Engineer: The starting design is a nanobody against a mammalian phosphoribosylformylglycinamidine synthase N-terminal domain-containing protein, possibly just one domain of it.

Target: MSPVLHFYVCPSGHEGAASGHTLRKLQGKLPELQGVETELCYNVNWTAEALPSAEETKKLMWLFACPLLLDDVARESWLLPGSHDLLLEVGPRLNFSTPTSTNIVSVCHAAGLGSVDRVETTRRYRLSVWL

Starting nanobody: DVQLVESGGGVVQPGGSLRLSCVASGYTDSPTRMGWYRQAPGKEREKVAHIKKSGSTSYADSAKGRFTISRDESKNTVYLQMNSLRPEDTAAYYCRASIYLEEGSYWGQGTLVTVSS

Computed backbone of the complex, before any changes:
Amino acid sequence: MSPVLHFYVCPSGHEGAASGHTLRKLQGKLPELQGVETELCYNVNWTAEALPSAEETKKLMWLFACPLLLDDVARESWLLPGSHDLLLEVGPRLNFSTPTSTNIVSVCHAAGLGSVDRVETTRRYRLSVWL
Amino acid sequence: DVQLVESGGGVVQPGGSLRLSCVASGYTDSPTRMGWYRQAPGKEREKVAHIKKSGSTSYADSAKGRFTISRDESKNTVYLQMNSLRPEDTAAYYCRASIYLEEGSYWGQGTLVTVSS
Repeated sequence: MSPVLHFYVCPSGHEGAASGHTLRKLQGKLPELQGVETELCYNVNWTAEALPSAEETKKLMWLFACPLLLDDVARESWLLPGSHDLLLEVGPRLNFSTPTSTNIVSVCHAAGLGSVDRVETTRRYRLSVWL
Repeated sequence: DVQLVESGGGVVQPGGSLRLSCVASGYTDSPTRMGWYRQAPGKEREKVAHIKKSGSTSYADSAKGRFTISRDESKNTVYLQMNSLRPEDTAAYYCRASIYLEEGSYWGQGTLVTVSS
């Protein structure tokens, strides 16, 4: 069974300000919603038995983040739901190869990351409901 | 070994202020993200704030406008300035840090904040 690697991209300051717009949009469907926080996750199917080396990991992090903002990528989610929060993850169908996945895999191979089999992008939401 | 040591907790009256500090040591690369979480009695741990190496910050809704996270990069120290404290802010406050390229996070042992009249 090939491991799946997770790379979590946290919105930077300007992107974080857009959370207010997202919150108001979602409140139309869920009025009790008090807050929303989001992150992007790159889910990488890795075919080698050994986990990626430090250099391979650095390449993946560089590819998944703007080169100027490498500290926006983390190996663990920073969305930690509390007692009244919901964690929701949305992405494409798992049995479907997307053009985005195919393109990212091709870029990874060109960068010498031959063990990358598939890259799926998901968006994760922490939804805060009224206390 | 990476160690996170919190300090600055204590007892304060409603409306008061406290400044928490967290010092990181024992790392091979400086932390890329540092933040504060809290856990009140009978509740799950929740995020309070985090700060990235770039200086970008994020706050839980309960902390916005009252709490300020800041970082002294030269000392790998993160601060949480807590103003206008309320009894519901009573909790153990934990420091969290991520190291570049490492999966997982490091946590401190916590510092207790009690807000009572």

How does it sit?

Analyst: Mostly along the target's loop from D71 to L80. The binder's R33, Y37, H50, R96 and S98 gather around target W78, while CDR2 meets target C10, D71 and D72. In CDR3, Y100 and L101 reach a target helix. Numbering is sequential along each chain, with no antibody scheme. All structures and binding outcomes here come from computation, not measurement.

Engineer: The first design changes CDR3: S to Y at position 98, L to N at 101 and S to Y at 105. What happens?

Analyst: Predicted binding is weaker. The original serines hydrogen-bond to target W78 and E76, and L101 rests against target T57 and K58. Tyrosines may crowd the loop, but the variant has no reliable pose in which to check.

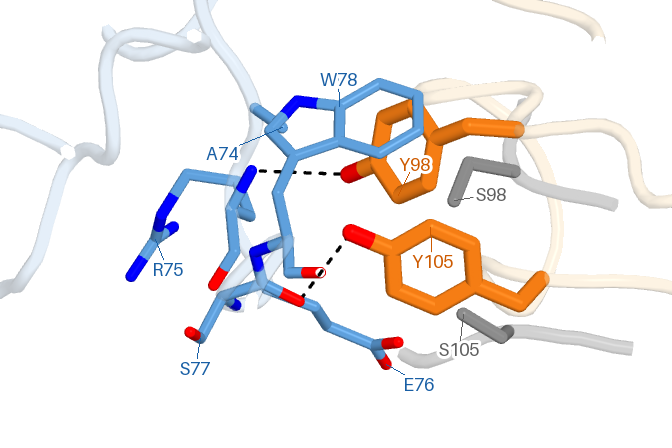
S to Y at binder positions 98 and 105 near target E76 and W78, with old side chains gray, new ones orange and target residues blue. Only one of the repeated predictions is pictured each time, with dashes for its possible hydrogen bonds; only those that persist from model to model count as bonds in the text.

Engineer: What about K to R at position 52 with E to S at 102?

Analyst: The pair is computed to be unfavorable. K52, in CDR2, hydrogen-bonds to the backbone of target C10 and P11 and forms a salt bridge with D72; E102, in CDR3, only grazes target R75. Arginine keeps the charge, and with its placement uncertain, the contacts don't explain the loss.

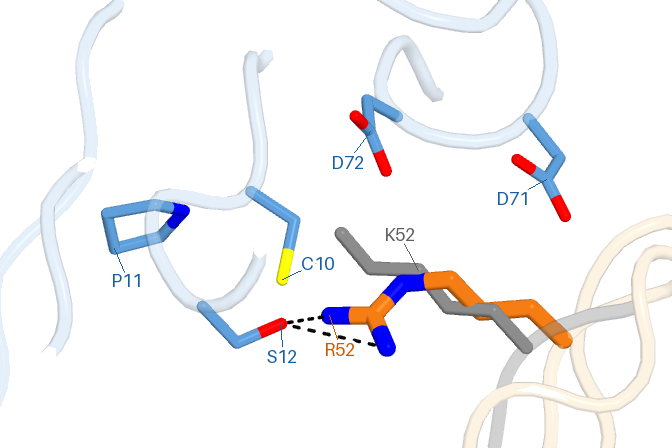
K to R at binder position 52, with target C10, P11, D71 and D72.

Engineer: And T to S at position 32 with S to N at 98?

Analyst: That is predicted to be deleterious. T32, in CDR1, loses a methyl group where it lies against target D71, and S98's hydroxyl, bonded to target W78, becomes a longer amide. Both changes are modest, yet no dependable complex emerges.

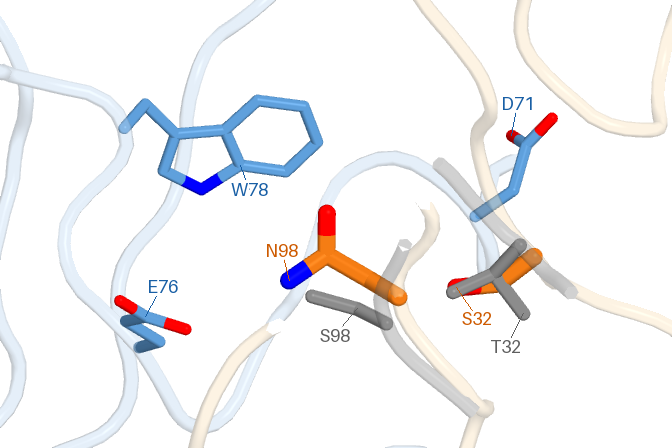
S to N at binder position 98 and T to S at 32, with target D71, E76 and W78.

Engineer: Suppose K to R at position 52 accompanies S to N at 98.

Analyst: Predicted binding is again weaker. This alters the binder's links to target D72 and W78 at once. The new arrangement is unresolved, so neither mutation can be singled out.

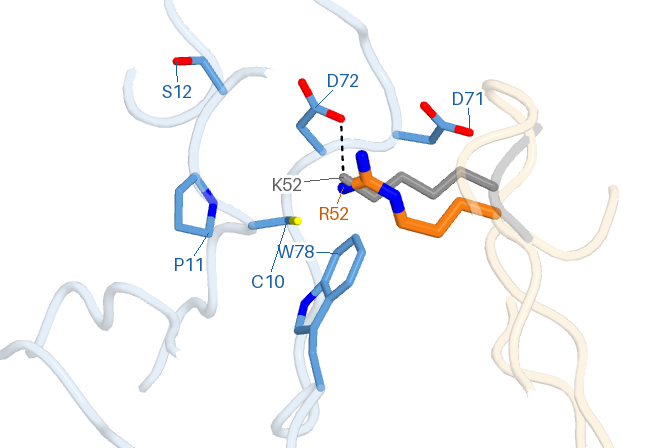
K to R at binder position 52, with target C10, D71, D72 and W78.

Engineer: How does S to H at position 54 fare with R to Y at 96?

Analyst: It is computed to be unfavorable. S54, in CDR2, hydrogen-bonds to target D71. R96, at the base of CDR3, pairs with target E76, bonds to the S77 backbone and lies against W78. Tyrosine could offer packing but no positive charge, though the variant's own contacts are unknown.

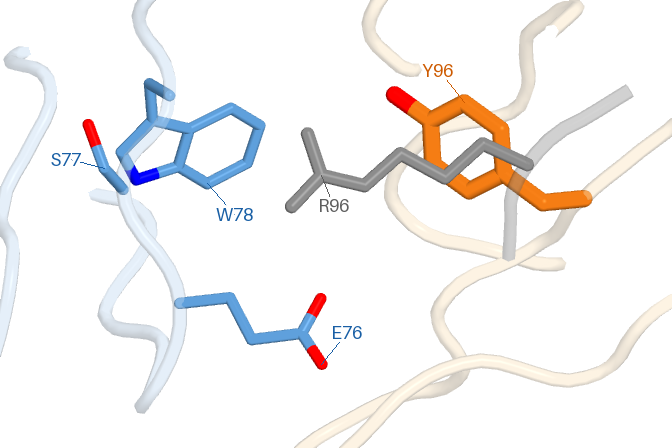
R to Y at binder position 96, beside target E76, S77 and W78.

Engineer: Next is R to D at position 96 with Y to I at 100.

Analyst: The prediction is for weaker binding, without a settled pose. Aspartate would put a negative charge near target E76, which may repel it, and isoleucine removes the ring that leans on target M61.

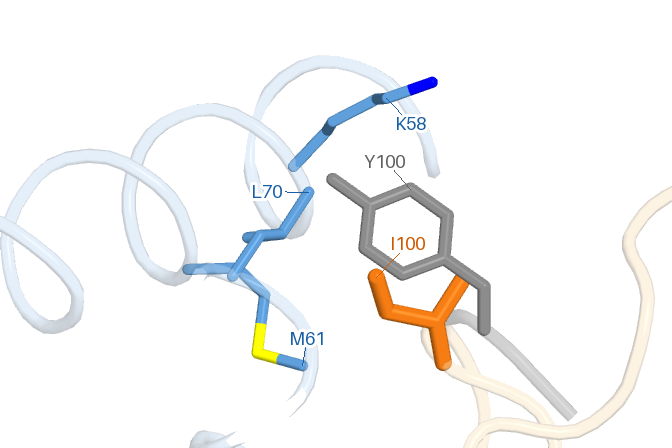
Y to I at binder position 100, with target K58, M61 and L70.

Engineer: What does R to Y at position 96 do alongside G to Y at 104?

Analyst: The combination is predicted to be deleterious. G104, in CDR3, just brushes target E76, and a ring there may restrict the binder's loop. No firm pose supports that idea, and losing R96's charge could be enough.

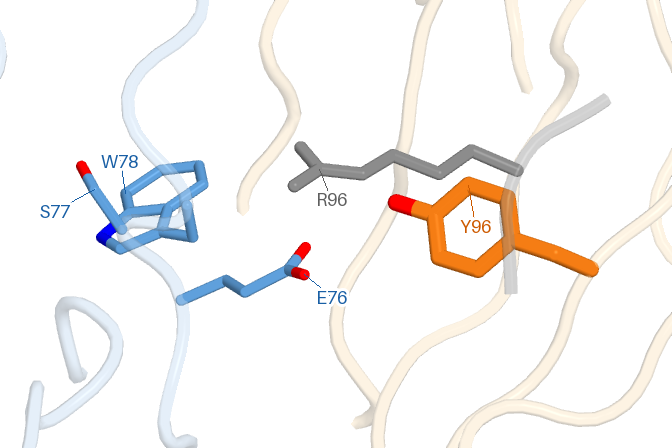
R to Y at binder position 96, with target E76, S77 and W78.

Engineer: Take T to S at position 32, K to R at 52 and S to N at 98 together.

Analyst: Predicted binding is weaker here too. The original residues touch target D71, D72 and W78. Their replacements keep similar chemistry but yield no trustworthy pose, so the cause stays open.

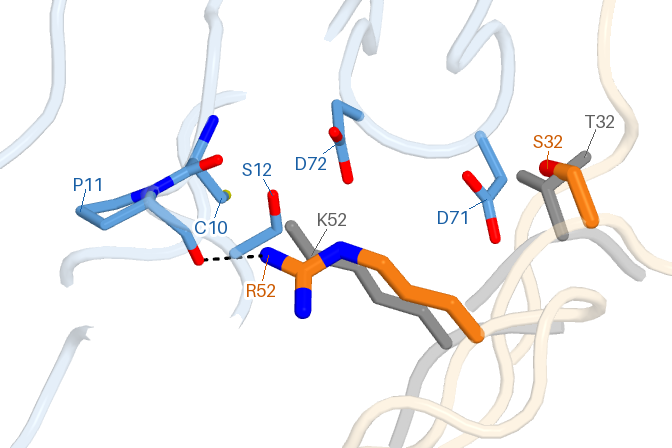
K to R at binder position 52 and T to S at 32, near target C10, D71 and D72.

Engineer: What about T to Y at position 32 and S to Y at 105?

Analyst: These are computed to be unfavorable. Small side chains beside target D71 and E76 give way to large rings. Crowding is plausible, but the binder's position is too uncertain to show it.

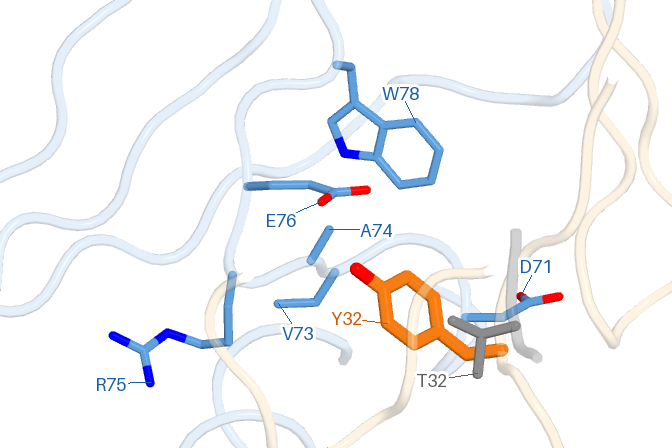
T to Y at binder position 32, with target D71, A74, E76 and W78.

Engineer: In CDR2, consider H to V at position 50 and S to P at 58.

Analyst: Weaker binding is predicted, with no clear docking arrangement. Valine lacks the ring that H50 sets against target W78. Proline removes the hydroxyl that bonds to target E37 and may also distort the binder's strand.

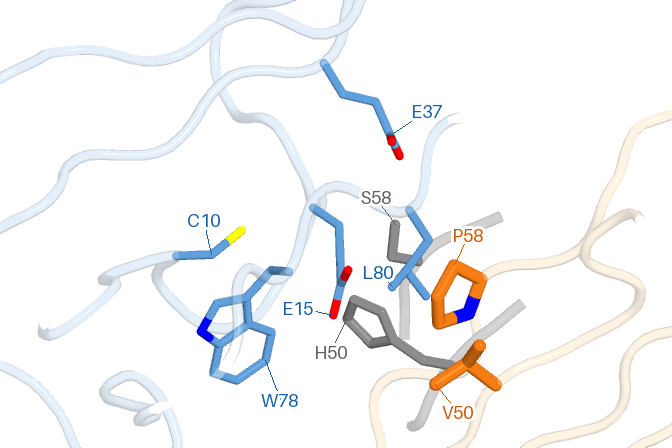
H to V at binder position 50 and S to P at 58, with target E15, E37 and W78.

Engineer: And R to L at position 96 with S to I at 98?

Analyst: That design is predicted to be deleterious. Hydrophobic side chains might seem suited to target W78, but these cannot make the original hydrogen bonds to it and to the target's S77 backbone. Lacking a credible pose, I can only infer that polarity matters here.

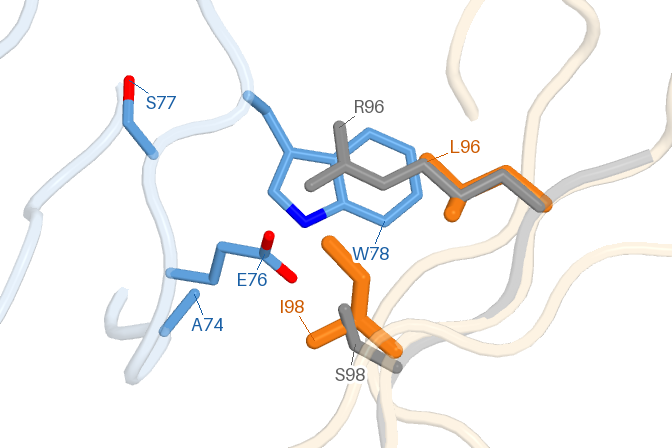
R to L at binder position 96 and S to I at 98, laid onto the earlier design's pose near target E76, S77 and W78.

Engineer: What if R to L at position 96 comes with E to N at 103?

Analyst: Predicted binding is weaker, and the pose is indeterminate. Both mutations remove a charge, one paired with target E76 and the other, in CDR3, beside target R75. The fit of opposite charges along that loop may suffer.

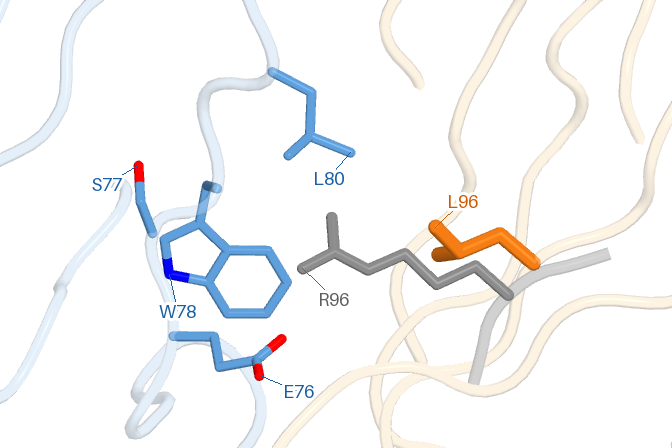
R to L at binder position 96, with target E76, S77, W78 and L80.

Engineer: How about M to N at position 34 and R to T at 96?

Analyst: The result is computed to be unfavorable, with no reliable placement. M34, in CDR1, hardly meets target W78 and typically points into a nanobody's core, where asparagine is a poor match. Threonine is probably too short to replace R96's bonds. The starting sequence remains the working design.

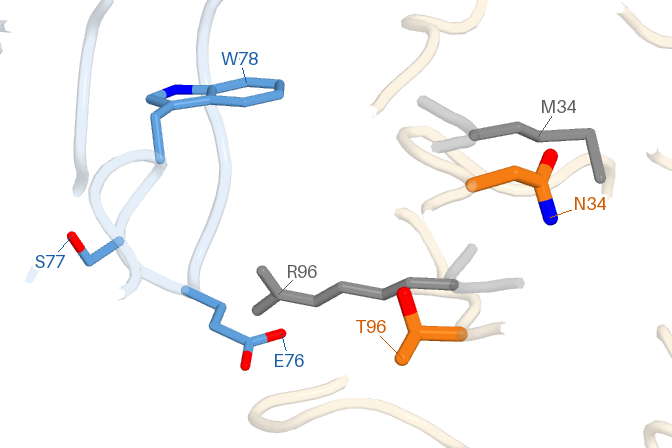
R to T at binder position 96 and M to N at 34, near target E76, S77 and W78.

Engineer: Now M to W at position 34 with K to R at 52.

Analyst: Predicted binding is stronger, and this becomes the working design. R52 lies against target C10 and D72 and forms a salt bridge with E15, replacing lysine's bridge to D72 and its backbone bonds. W34, like methionine, only skims target W78. Binder R33 gains contact with target A74 and binder E44 bonds to target S83, while binder Y37 stops packing against target W78 and R96 loses its bond to target S77. Since arginine also appears in weaker designs, any benefit from it seems to depend on its surroundings.

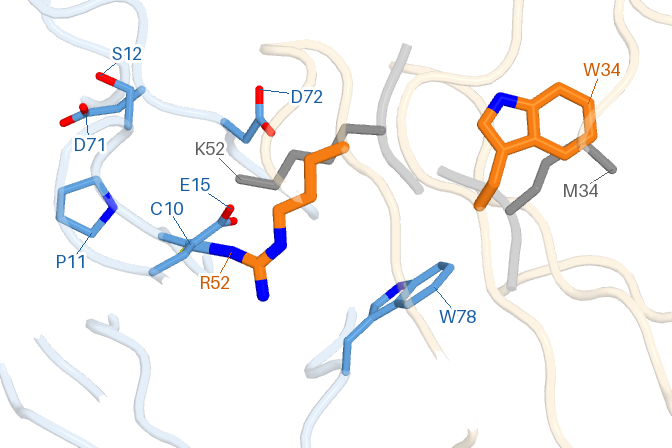
K to R at binder position 52 and M to W at 34, with target C10, E15, D72 and W78.

Engineer: From there, what about A to G at position 97, S to E at 98 and E to M at 103?

Analyst: Predicted binding is far weaker, and no convincing pose remains. Methionine cannot keep E103's salt bridge with target R75, and glutamate brings charge where S98 bonds to target W78. A97 scarcely touches the target, but glycine may loosen CDR3.

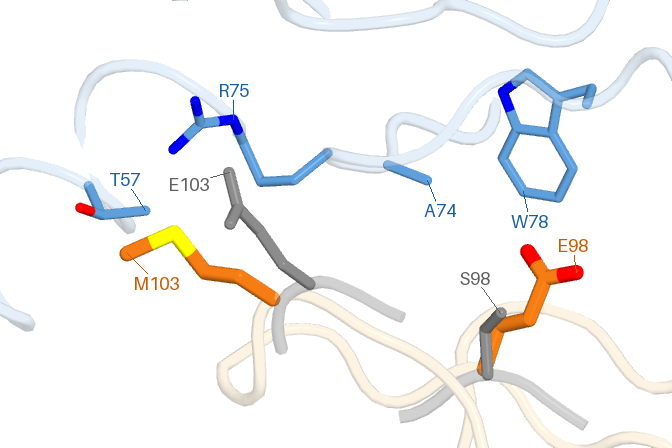
E to M at binder position 103 and S to E at 98, with target T57, R75 and W78.

Engineer: And T to S at position 32 with W to M at 34?

Analyst: This is predicted to be deleterious, leaving the pose in doubt. In the working design, T32 has no stable target contact and W34 only grazes target W78, so direct contacts don't account for it.

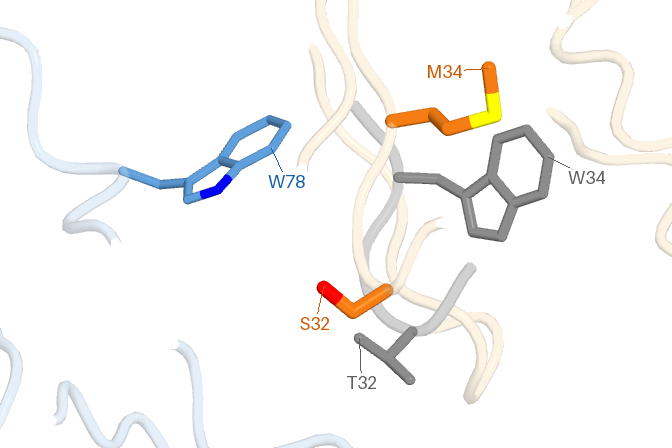
W to M at binder position 34 and T to S at 32, with target W78.

Engineer: What follows from T to S at position 32, S to N at 98 and Y to F at 100?

Analyst: The set is computed to be favorable and is carried forward. S32 hydrogen-bonds to target D72, where threonine had no lasting partner. N98 packs against target W78 without serine's hydrogen bond. F100 lies on target A65 and D71 instead of tyrosine's M61, which binder L101 now touches while leaving target T57. Binder R33 gains a salt bridge with target D72, although S105 loses a backbone bond to target E76. Dropping tyrosine's hydroxyl may let the ring settle beside the target's nonpolar A65, but no design isolates that change.

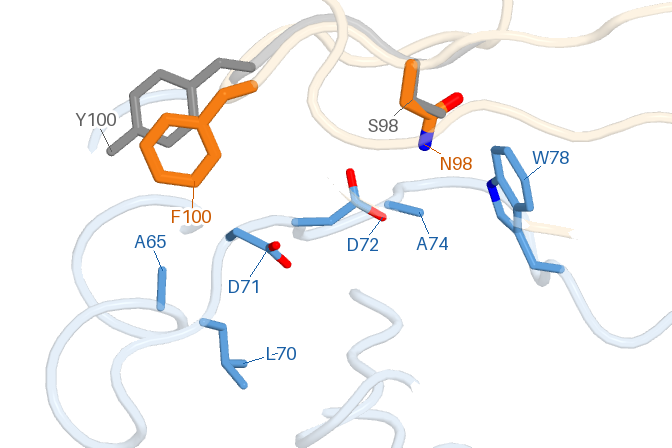
Y to F at binder position 100 and S to N at 98, with the old binder laid onto the new pose near target A65, D71, D72 and W78.

Engineer: What about W to M at position 34 and T to A at 57?

Analyst: They are predicted to be beneficial, giving a new working design. Position 34 stays marginal to target W78, and A57, in CDR2, brushes target E15 where threonine had no steady contact. Framework Y37 now packs against target W78 and bonds to its backbone, and framework E46 meets target G82, while binder S54 loses a backbone bond to target D71. The gain may come from a reseating of the binder.

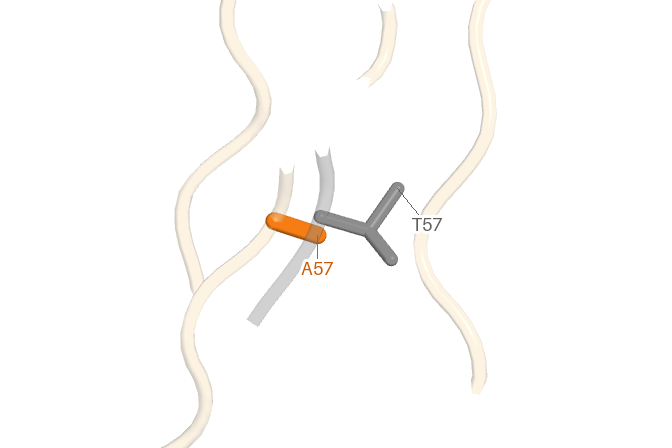
T to A at binder position 57, with no target residue near enough to draw.

Engineer: Which design is best overall?

Analyst: That last one, with a confidently modelled interface and far stronger predicted binding than the start. It carries T to S at position 32, K to R at 52, T to A at 57, S to N at 98 and Y to F at 100.

Final nanobody: DVQLVESGGGVVQPGGSLRLSCVASGYTDSPSRMGWYRQAPGKEREKVAHIRKSGSASYADSAKGRFTISRDESKNTVYLQMNSLRPEDTAAYYCRANIFLEEGSYWGQGTLVTVSS

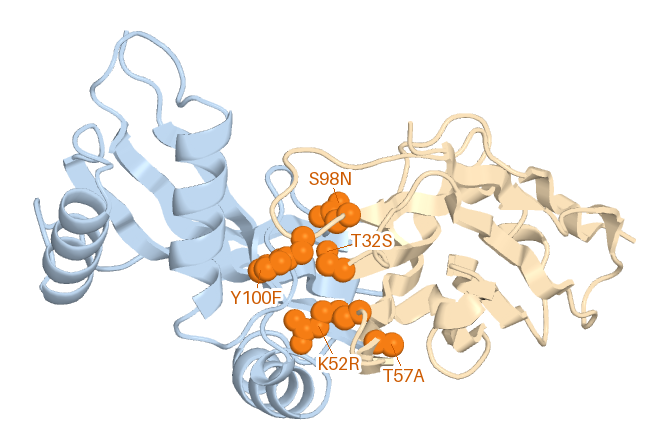
The final complex, with the target pale blue, the binder pale orange and side chains that differ from the start as orange spheres.

Engineer: So what does this target want from a binder?

Analyst: The predictions favor surrounding target W78 with aromatic Y37 and H50, long R33 and R96, and a compact polar residue at 98. They favor positive charges and hydrogen-bond donors facing the target's acidic patch: in the final design, R52 pairs with target E15 and D71, while S32, R33 and N98 engage target D72. Hydrophobic F100 and L101 cover the target helix from K58 to A65. Around the edge, the binder's E103, K47 and E46 form salt bridges with target R75, E37 and R126, respectively.

They disfavor designs that replace R96, put bulky or acidic residues at 98, place tyrosine at 32 or 105, or remove the charge at 103, though each of those changes comes with other mutations. Combinations matter: S32, R52 and N98 weaken predicted binding on the starting sequence, yet all belong to the best design, which adds only F100 and A57 to them.